# Tuning a nanobody against a bacterial immunity protein

The surface this nanobody covered in the models was largely helical, a mix of greasy side chains, polar groups and charges on an immunity protein from Enterobacterales.

Target: MINFKEMIERESVENILLYLAPLRSFPDIDNMFVRYKFEIIEKGLLYPAYANLLKGGMFIEDEKGHTRKGPNWKEPEFVTKKKYGIE

Starting nanobody: EVQLVESGGGLVQAGGSLGLSCSASGLTVSSDDMGWYRQAPGKQREFVARISPDGSTLYADTVKGRFTISRDNAKNTVYLQMNSLKPEDTAVYYCSSFGRDFRSYWGQGTLVTVSS

Predicted complex (target, then binder):
């Protein structure tokens, strides 16, 4: 069971997006930040972080607008180290 | 099957008030984080308000003091009361649910137009 509360409280917005954006819709990710780190939503930081990663080639969007791993995507260290219950 | 159906949108003059409703089926509104988002033409969808199972609320700074989220558990319905409306509140308003399993559901939206 993944501990999303600890993950979102402790990791950078960019690293969370590298993990979650290929796996979850952006509105789901938005709701996770509302629940666990509202200051990111309140300060309007989520969309600019995503846009920068997209511009940098970490993500691409498919024909339906879903986020996929892009050519410059790299697995965040917390995923590689299997933190927060990631297997 | 979860369904969220928004209603109450329409045209209102600046300074006016409008109440939105979100009827839910397939989930219990008191068990999920329930919320409202909005999307104006040419802009990104943005957070408006959230009510949690324990009744605590959060609001975007742009609506704080003017909008109130509430719910009626017996009717399985969530509300957004919008007062002191401004033209910049013009948007499609979406109801949202977010469960403990991290699954979100969304309605199709209701249009609110605020004229000057």
């Amino acid at each position: 069971m993944i501990n999303f509360k600890e993950m979102i409280e402790r990791e950078s917005v960019e690293n969370i997006l590298l993990y979650l954006a290929p796996l979850r819709s952006f509105p789901d990710i938005d709701n996770m930040f509302v629940r666990y780190k509202f200051e990111i939503i309140e300060k309007g930081l989520l969309y600019p972080a995503y846009a920068n990663l997209l511009k940098g080639g970490m993500f691409i969007e498919d024909e339906k607008g879903h986020t996929r791993k892009g050519p410059n995507w790299k697995e965040p260290e917390f995923v590689t180290k299997k933190k927060y219950g990631i297997e | 099957e979860v369904q969220l159906v928004e209603s109450g949108g329409g045209l209102v003059q600046a300074g006016g008030s409008l109440g939105l409703s979100c009827s839910a089926s397939g989930l219990t509104v008191s068990s999920d984080d329930m919320g409202w988002y909005r999307q104006a033409p040419g802009k990104q969808r943005e957070f408006v308000a959230r009510i949690s199972p324990d009744g605590s609320t959060l609001y975007a700074d742009t609506v704080k003091g003017r909008f109130t989220i509430s719910r009626d558990n017996a009717k399985n319905t969530v509300y957004l009361q919008m007062n002191s409306l401004k033209p910049e509140d013009t948007a499609v308003y979406y109801c949202s649910s977010f469960g403990r399993d991290f699954r979100s559901y969304w309605g199709q939206g209701t249009l609110v137009t605020v004229s000057s």

Residues are numbered sequentially along each chain, not by an antibody scheme. The binder's framework lay against target Pro27, Asp30, Asn31, Val34, Phe38, Ile41 and Tyr47. Its third binding loop, CDR3, ran past target Asn31, Met32 and Arg35 toward Phe4 and Tyr36, while CDR1 and CDR2 added a few contacts.

Every structure here, and every verdict on binding, came from computation rather than measurement. Each design was made from, and compared with, the best one so far, called the working design. Changes always refer to the binder, and the residues they touch belong to the target.

## CDR3 and the helix around Arg35

The first design was D32N/S56I/F102N. Binder Asp32 in CDR1 and Ser56 in CDR2 had no lasting contacts, while Phe102 in CDR3 rested on target Phe4, Met32 and Tyr36 and hydrogen-bonded through its backbone to Arg24. Predicted binding fell sharply, and no reliable complex emerged. Losing the ring may have hurt, but three simultaneous changes left the cause open.

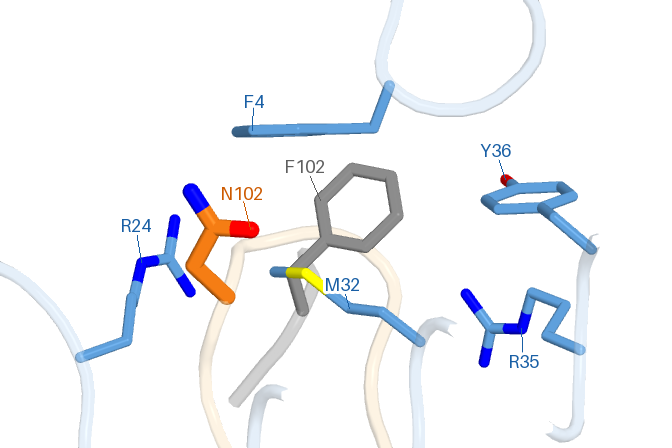
F102N overlaid on the earlier pose near Phe4, Met32 and Tyr36, with the old side chain gray, the new one orange and target residues blue. Each close-up shows one of several predicted models, with close polar atoms joined by dashes; the discussion ignores those that don't recur across predictions.

L58N/F98Y altered CDR2's Leu58, which leaned on target Phe38, and CDR3's Phe98, which lay across Asn31, Met32 and Arg35. This design underperformed badly in silico and could not be placed with confidence. Polar asparagine was plausibly a poor partner for the Phe38 ring, though the added hydroxyl at 98 could also have contributed.

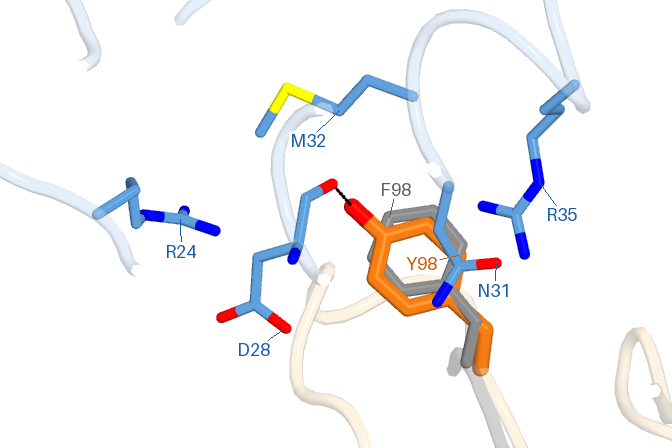
F98Y beside target Asn31, Met32 and Arg35.

In R50W/R100G, the outgoing CDR2 Arg50 touched target Val34, and CDR3's Arg100 only grazed Arg35. Predicted binding was essentially unchanged, so the starting sequence remained the working design. Trp50 spread over Asn31, Val34 and Arg35, and binder Ser104 picked up contact with Asp28. Neither arginine seemed indispensable, but broader contact brought no net gain.

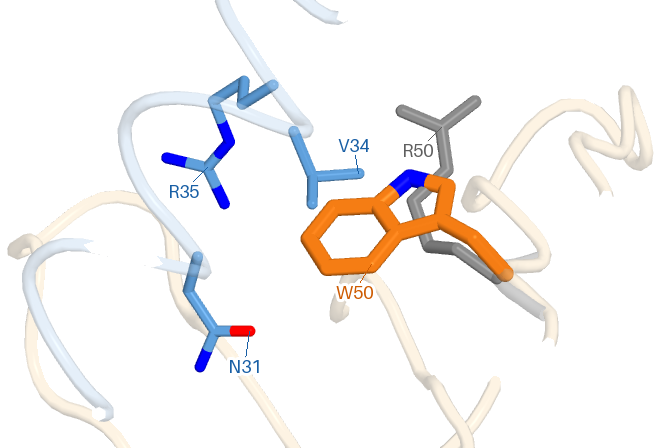
R50W with target Asn31, Val34 and Arg35.

F98Q/F102N replaced both CDR3 phenylalanines, one lying on target Asn31, Met32 and Arg35, the other on Phe4, Met32 and Tyr36. Predicted affinity increased, and this became the working design. Gln98 kept the backbone hydrogen bond to Arg35 and added another, while Asn102 bonded to Arg35 and Tyr36. The amides may have offset lost Met32 packing by satisfying these polar groups. Evidently Asn102 was not harmful in every setting.

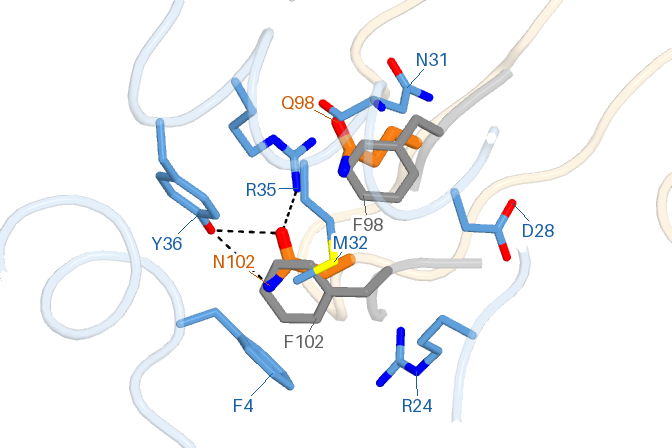
F98Q and F102N among target Phe4, Asn31, Arg35 and Tyr36.

S56K/Q98L/N102V exchanged those two amides, with their side-chain bonds to target Arg35 and Tyr36, along with the contact-free Ser56. It outperformed the working design in silico, and all three changes were carried forward. Leu98 held on to Asn31 and Arg35, Val102 reached Phe4 and Met32 and restored the backbone bond to Arg24, and Lys56 found no steady partner. Binder Ser97 gained a backbone bond to Asn31, and Arg50 no longer crowded the like-charged Arg35. Compact hydrophobic side chains may have seated the loop better.

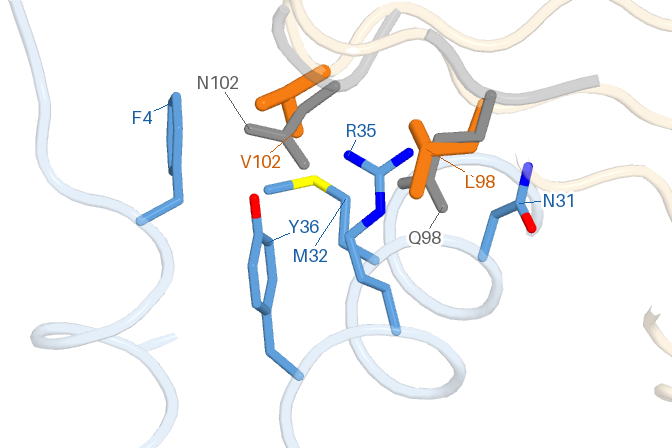
Q98L and N102V near target Phe4, Asn31, Met32 and Arg35.

## The base of CDR3 and target Asn31

Next came R50I/S96Q/L98Y. Arg50 sat against target Val34, Ser96 brushed Asn31, and Leu98 covered Asn31 and Arg35. Predicted affinity dropped steeply, with no trustworthy pose to inspect. Larger residues at both 96 and 98 might have crowded Asn31, although the loss of Arg50 could not be separated from that.

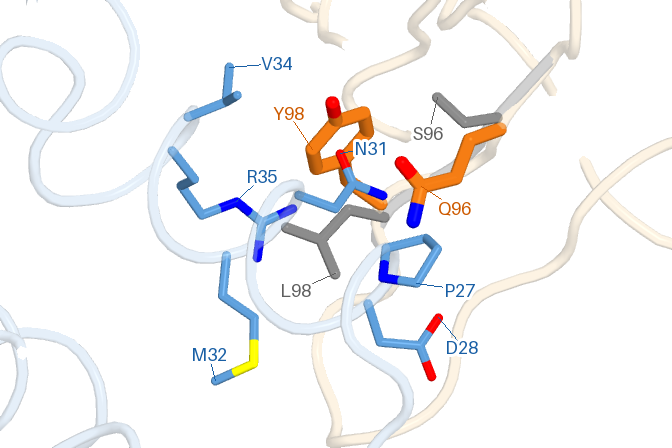
S96Q and L98Y overlaid on the earlier pose near target Asn31, Met32 and Arg35.

R50I/L98D/S104R again changed the residues touching target Val34 and Arg35, plus Ser104, which nestled against Asp28 and hydrogen-bonded to Asn31. Predicted binding was greatly reduced, and the model found no convincing arrangement. On paper, Asp98 could pair with Arg35 and Arg104 with Asp28, but complementary charges help only if they fit and repay the cost of shedding water.

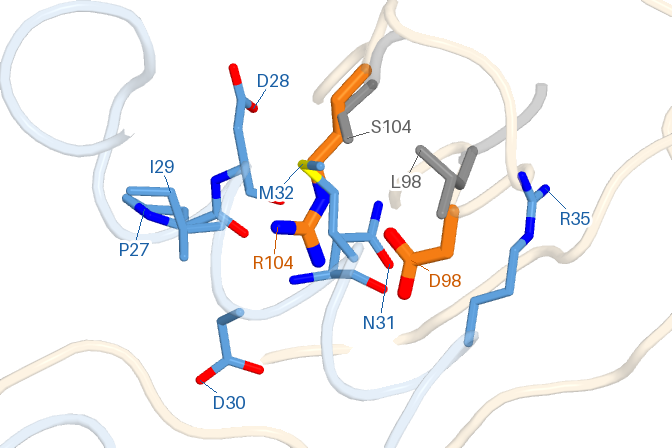
L98D and S104R overlaid on the earlier pose near target Asp28, Asn31 and Arg35.

With S96Y/R100D/S104K, the light contacts of Ser96 with target Asn31 and Arg100 with Arg35 were altered, as was Ser104's hold on Asp28 and Asn31. The design fared far worse in silico, and its placement was uncertain. Both serines sat near Asn31, where there may have been little room for anything long.

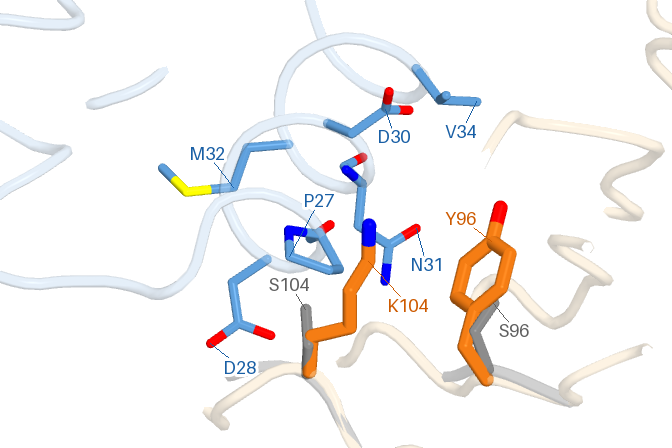
S96Y and S104K overlaid on the earlier pose near target Pro27, Asp28 and Asn31.

S96K/S97N changed neighboring serines, the first just touching target Asn31 and the second bonding to it through its backbone. A large decrease in predicted affinity followed, without a dependable complex. Backbone bonds can survive a substitution, but they depend on loop shape, which these larger side chains may have disturbed.

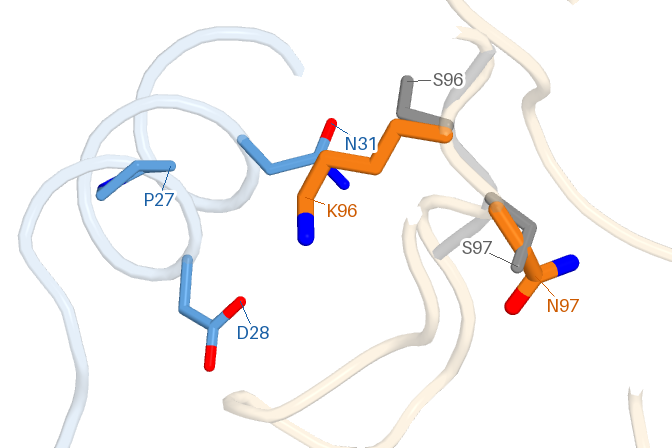
S96K and S97N overlaid on the earlier pose near target Pro27, Asp28 and Asn31.

## Around target Arg35 and Val34

D33Y/L98Y put tyrosines in place of CDR1's Asp33, which formed a salt bridge with target Arg35, and Leu98, which lay against that same arginine and Asn31. Computed binding was much weaker, and no clear pose was found. Tyrosine cannot supply aspartate's negative charge, making the missing salt bridge a reasonable suspect.

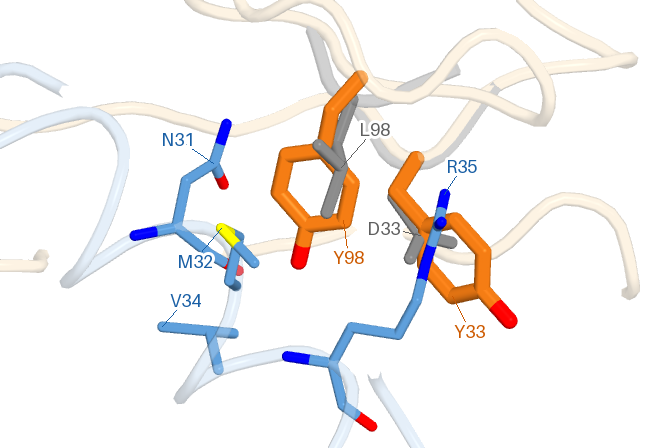
D33Y and L98Y overlaid on the earlier pose near target Asn31, Val34 and Arg35.

D33L/R50N also replaced the partner of target Arg35, this time together with the arginine resting on Val34. It fell far short of the working design in silico and gave no credible complex. Leucine is close to aspartate in size but uncharged, again suggesting that charge mattered, though Asn50 may have shared the blame.

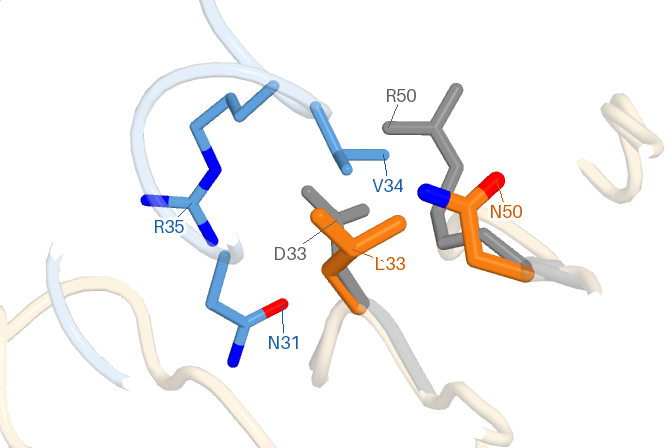
D33L and R50N overlaid on the earlier pose near target Asn31, Val34 and Arg35.

L98Y/G99S/V102D stayed within CDR3, where Leu98 and Gly99 made backbone bonds to target Arg35 and Val102 touched Phe4 and Met32. Predicted affinity held about level, and the working design was kept. Both backbone bonds survived, Tyr98 reached Met32, and Asp102 formed a salt bridge with Arg35 and a hydrogen bond with Tyr36. Those gains may have been cancelled by the loss of bonds from binder Tyr37 to Asp30 and from Ser97 to Asn31. Tyr98 could therefore be accommodated, despite its earlier company.

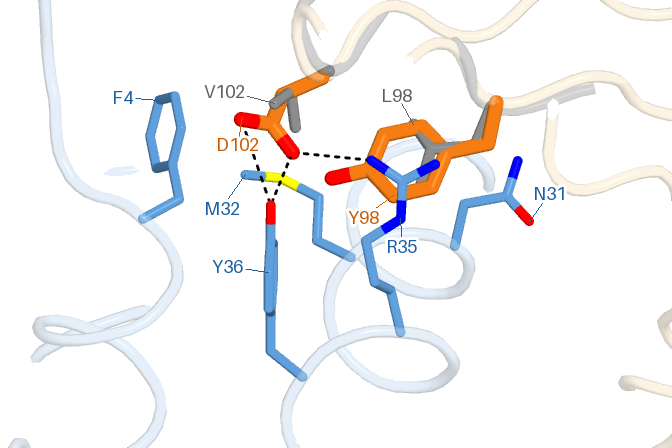
L98Y and V102D near target Phe4, Met32, Arg35 and Tyr36.

R50G/L58F changed the two CDR2 residues lying on target Val34 and Phe38, respectively. Predicted binding suffered heavily, and the binder's position was unresolved. Glycine would leave a gap over Val34, and a rigid ring might not fit where leucine had, but neither explanation was tested alone.

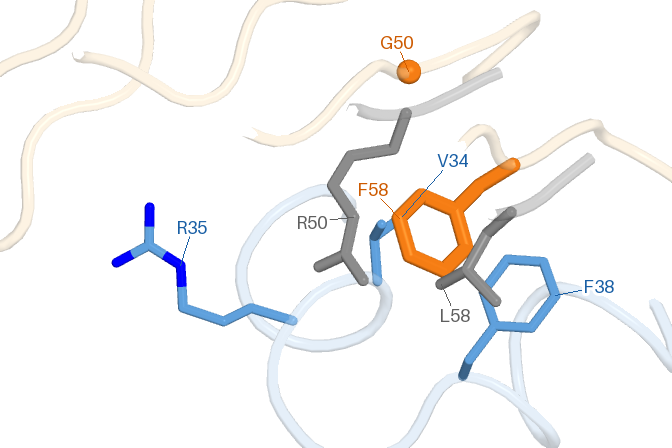
R50G and L58F beside target Val34, Arg35 and Phe38.

L98F/V102N revisited Leu98, on target Asn31 and Arg35, and Val102, on Phe4 and Met32. Predicted affinity decreased, though the complex still formed in the model. Phe98 touched Met32, and Asn102 bonded to Arg35 and Tyr36 but no longer packed against Phe4. Binder Ser104 gained bonds to Asp28, while Tyr37 lost its bonds to Asp30 and Asn31, and Ser97 its bond to Asn31. As with Tyr98, a ring here coincided with lost bonds nearby, perhaps through a small shift in seating.

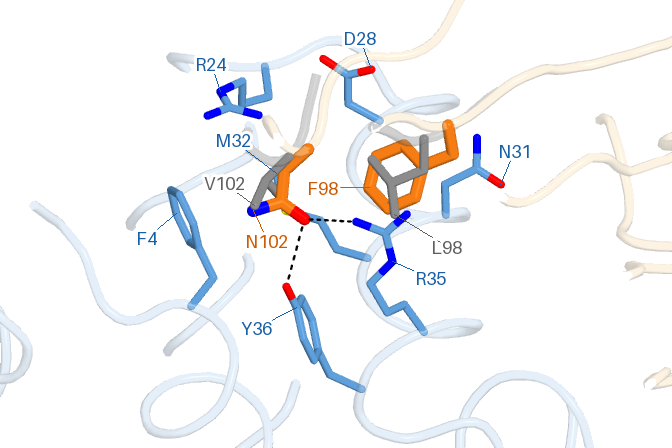
L98F and V102N among target Phe4, Asn31, Met32, Arg35 and Tyr36.

D33T/G99Q involved two contacts with target Arg35, the Asp33 salt bridge and the Gly99 backbone bond. The design underperformed by a wide margin in silico, with no settled pose. Threonine is polar but offers no countercharge. Position 99 had accepted serine, though glutamine may have been too long.

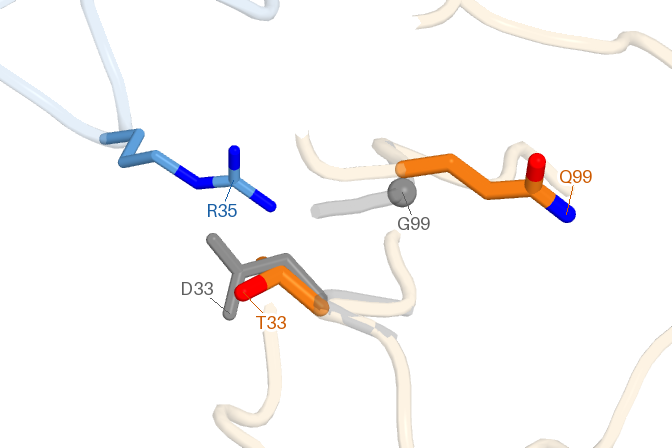
D33T and G99Q overlaid on the earlier pose beside target Arg35.

## The CDR3 flank near target Asp28

R100Y/S104L replaced Arg100, at the fringe of target Arg35, and Ser104, tucked against Asp28 and Asn31. Predicted binding was severely reduced, and the model could not position the binder reliably. Position 100 had tolerated glycine, so suspicion leaned toward Leu104, whose side chain cannot hydrogen-bond to Asn31. The bulk of Tyr100 remained another possibility.

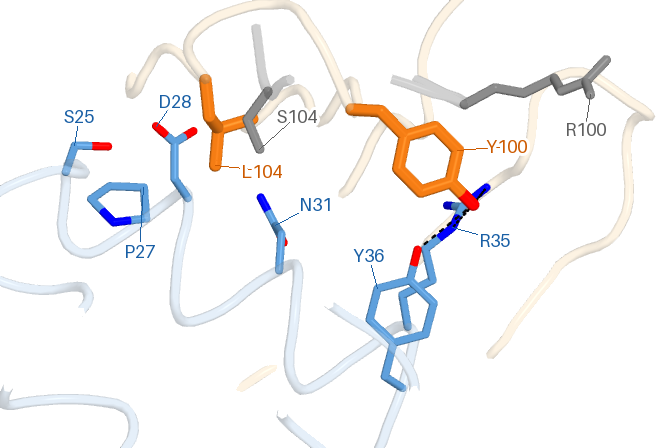
R100Y and S104L near target Asp28, Asn31 and Arg35.

D33Y/S97I/S104N changed the salt-bridge partner of target Arg35 and two serines bonded to Asn31. Predicted affinity plunged, leaving no believable complex. Asparagine could in principle have kept a hydrogen bond at 104, but with the Asp33 charge gone and a branched residue at 97, its own effect could not be read.

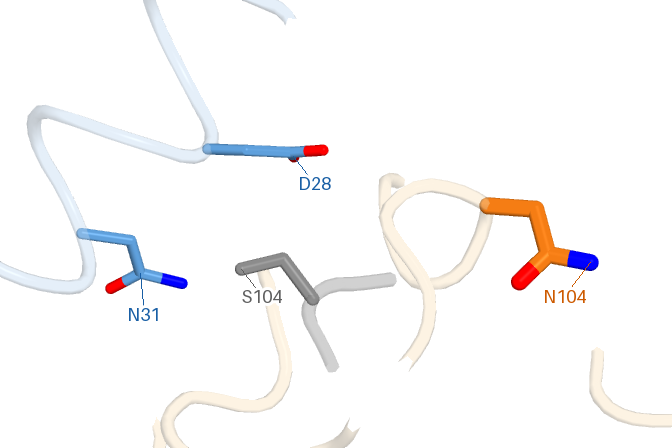
S104N overlaid on the earlier pose beside target Asp28 and Asn31.

## The edges of CDR2

S52E/Y59F altered Ser52, which had no persistent target contact, and Tyr59, which only skimmed target Phe38. Predicted binding improved, and this became the working design. Neither new residue gained a contact, but binder Arg50 now hydrogen-bonded to target Asn31, including its backbone. Glu52 might have helped orient that arginine, although the contacts did not establish which change helped, or how.

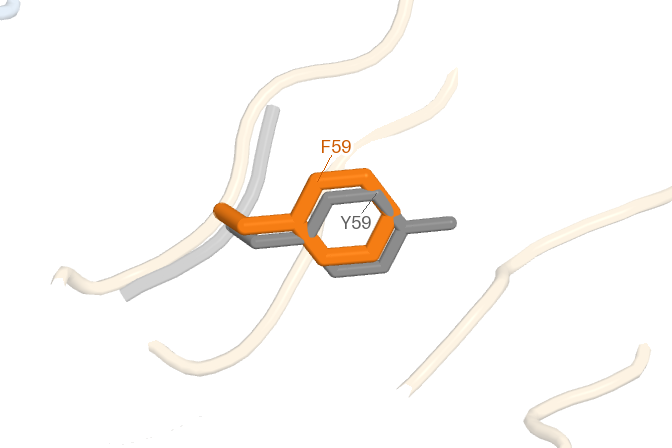
Y59F, with no target residue close enough to be drawn.

## What this target wants from a binder

The best design overall carried S52E/S56K/Y59F/F98L/F102V. It far outperformed the starting nanobody in silico, and its interface was modelled with confidence.

Final nanobody: EVQLVESGGGLVQAGGSLGLSCSASGLTVSSDDMGWYRQAPGKQREFVARIEPDGKTLFADTVKGRFTISRDNAKNTVYLQMNSLKPEDTAVYYCSSLGRDVRSYWGQGTLVTVSS

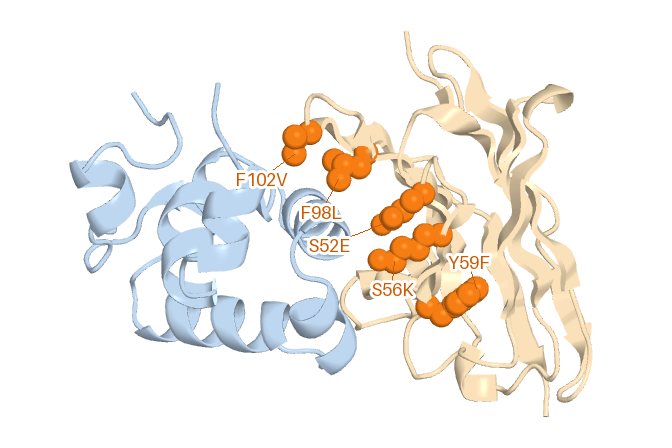
The final complex, with the target pale blue, the binder pale orange and the side chains that differ from the start as orange spheres.

The predictions favor an interface built around target Arg35 and Asn31. Arg35 took a negative charge from binder Asp33 and backbone bonds from positions 98 and 99. Asn31 was ringed by hydrogen bonds from binder Tyr37, Arg50, Ser97 and Ser104. Beside these, medium-sized hydrophobic residues did best, with Leu98 across target Asn31, Met32 and Arg35, and Val102 on Phe4 and Met32. Polar alternatives at 98 and 102 were workable in some combinations.

Binder Leu58 supplied a greasy contact with target Phe38, and position 50 seemed to need a large side chain over Val34. The untested framework also contributed, with Phe47 on target Val34, Phe38 and Ile41, Trp106 on Pro27, and Lys64 paired with Glu42.

The predictions argue against removing the charge at 33, shrinking 50, or enlarging the serines at 96, 97 and 104. Each of those changes came bundled with others, so these are patterns rather than isolated effects. Above all, the models favor keeping the bonds around target Asn31 and Arg35 intact over adding bulk or extra charge pairs.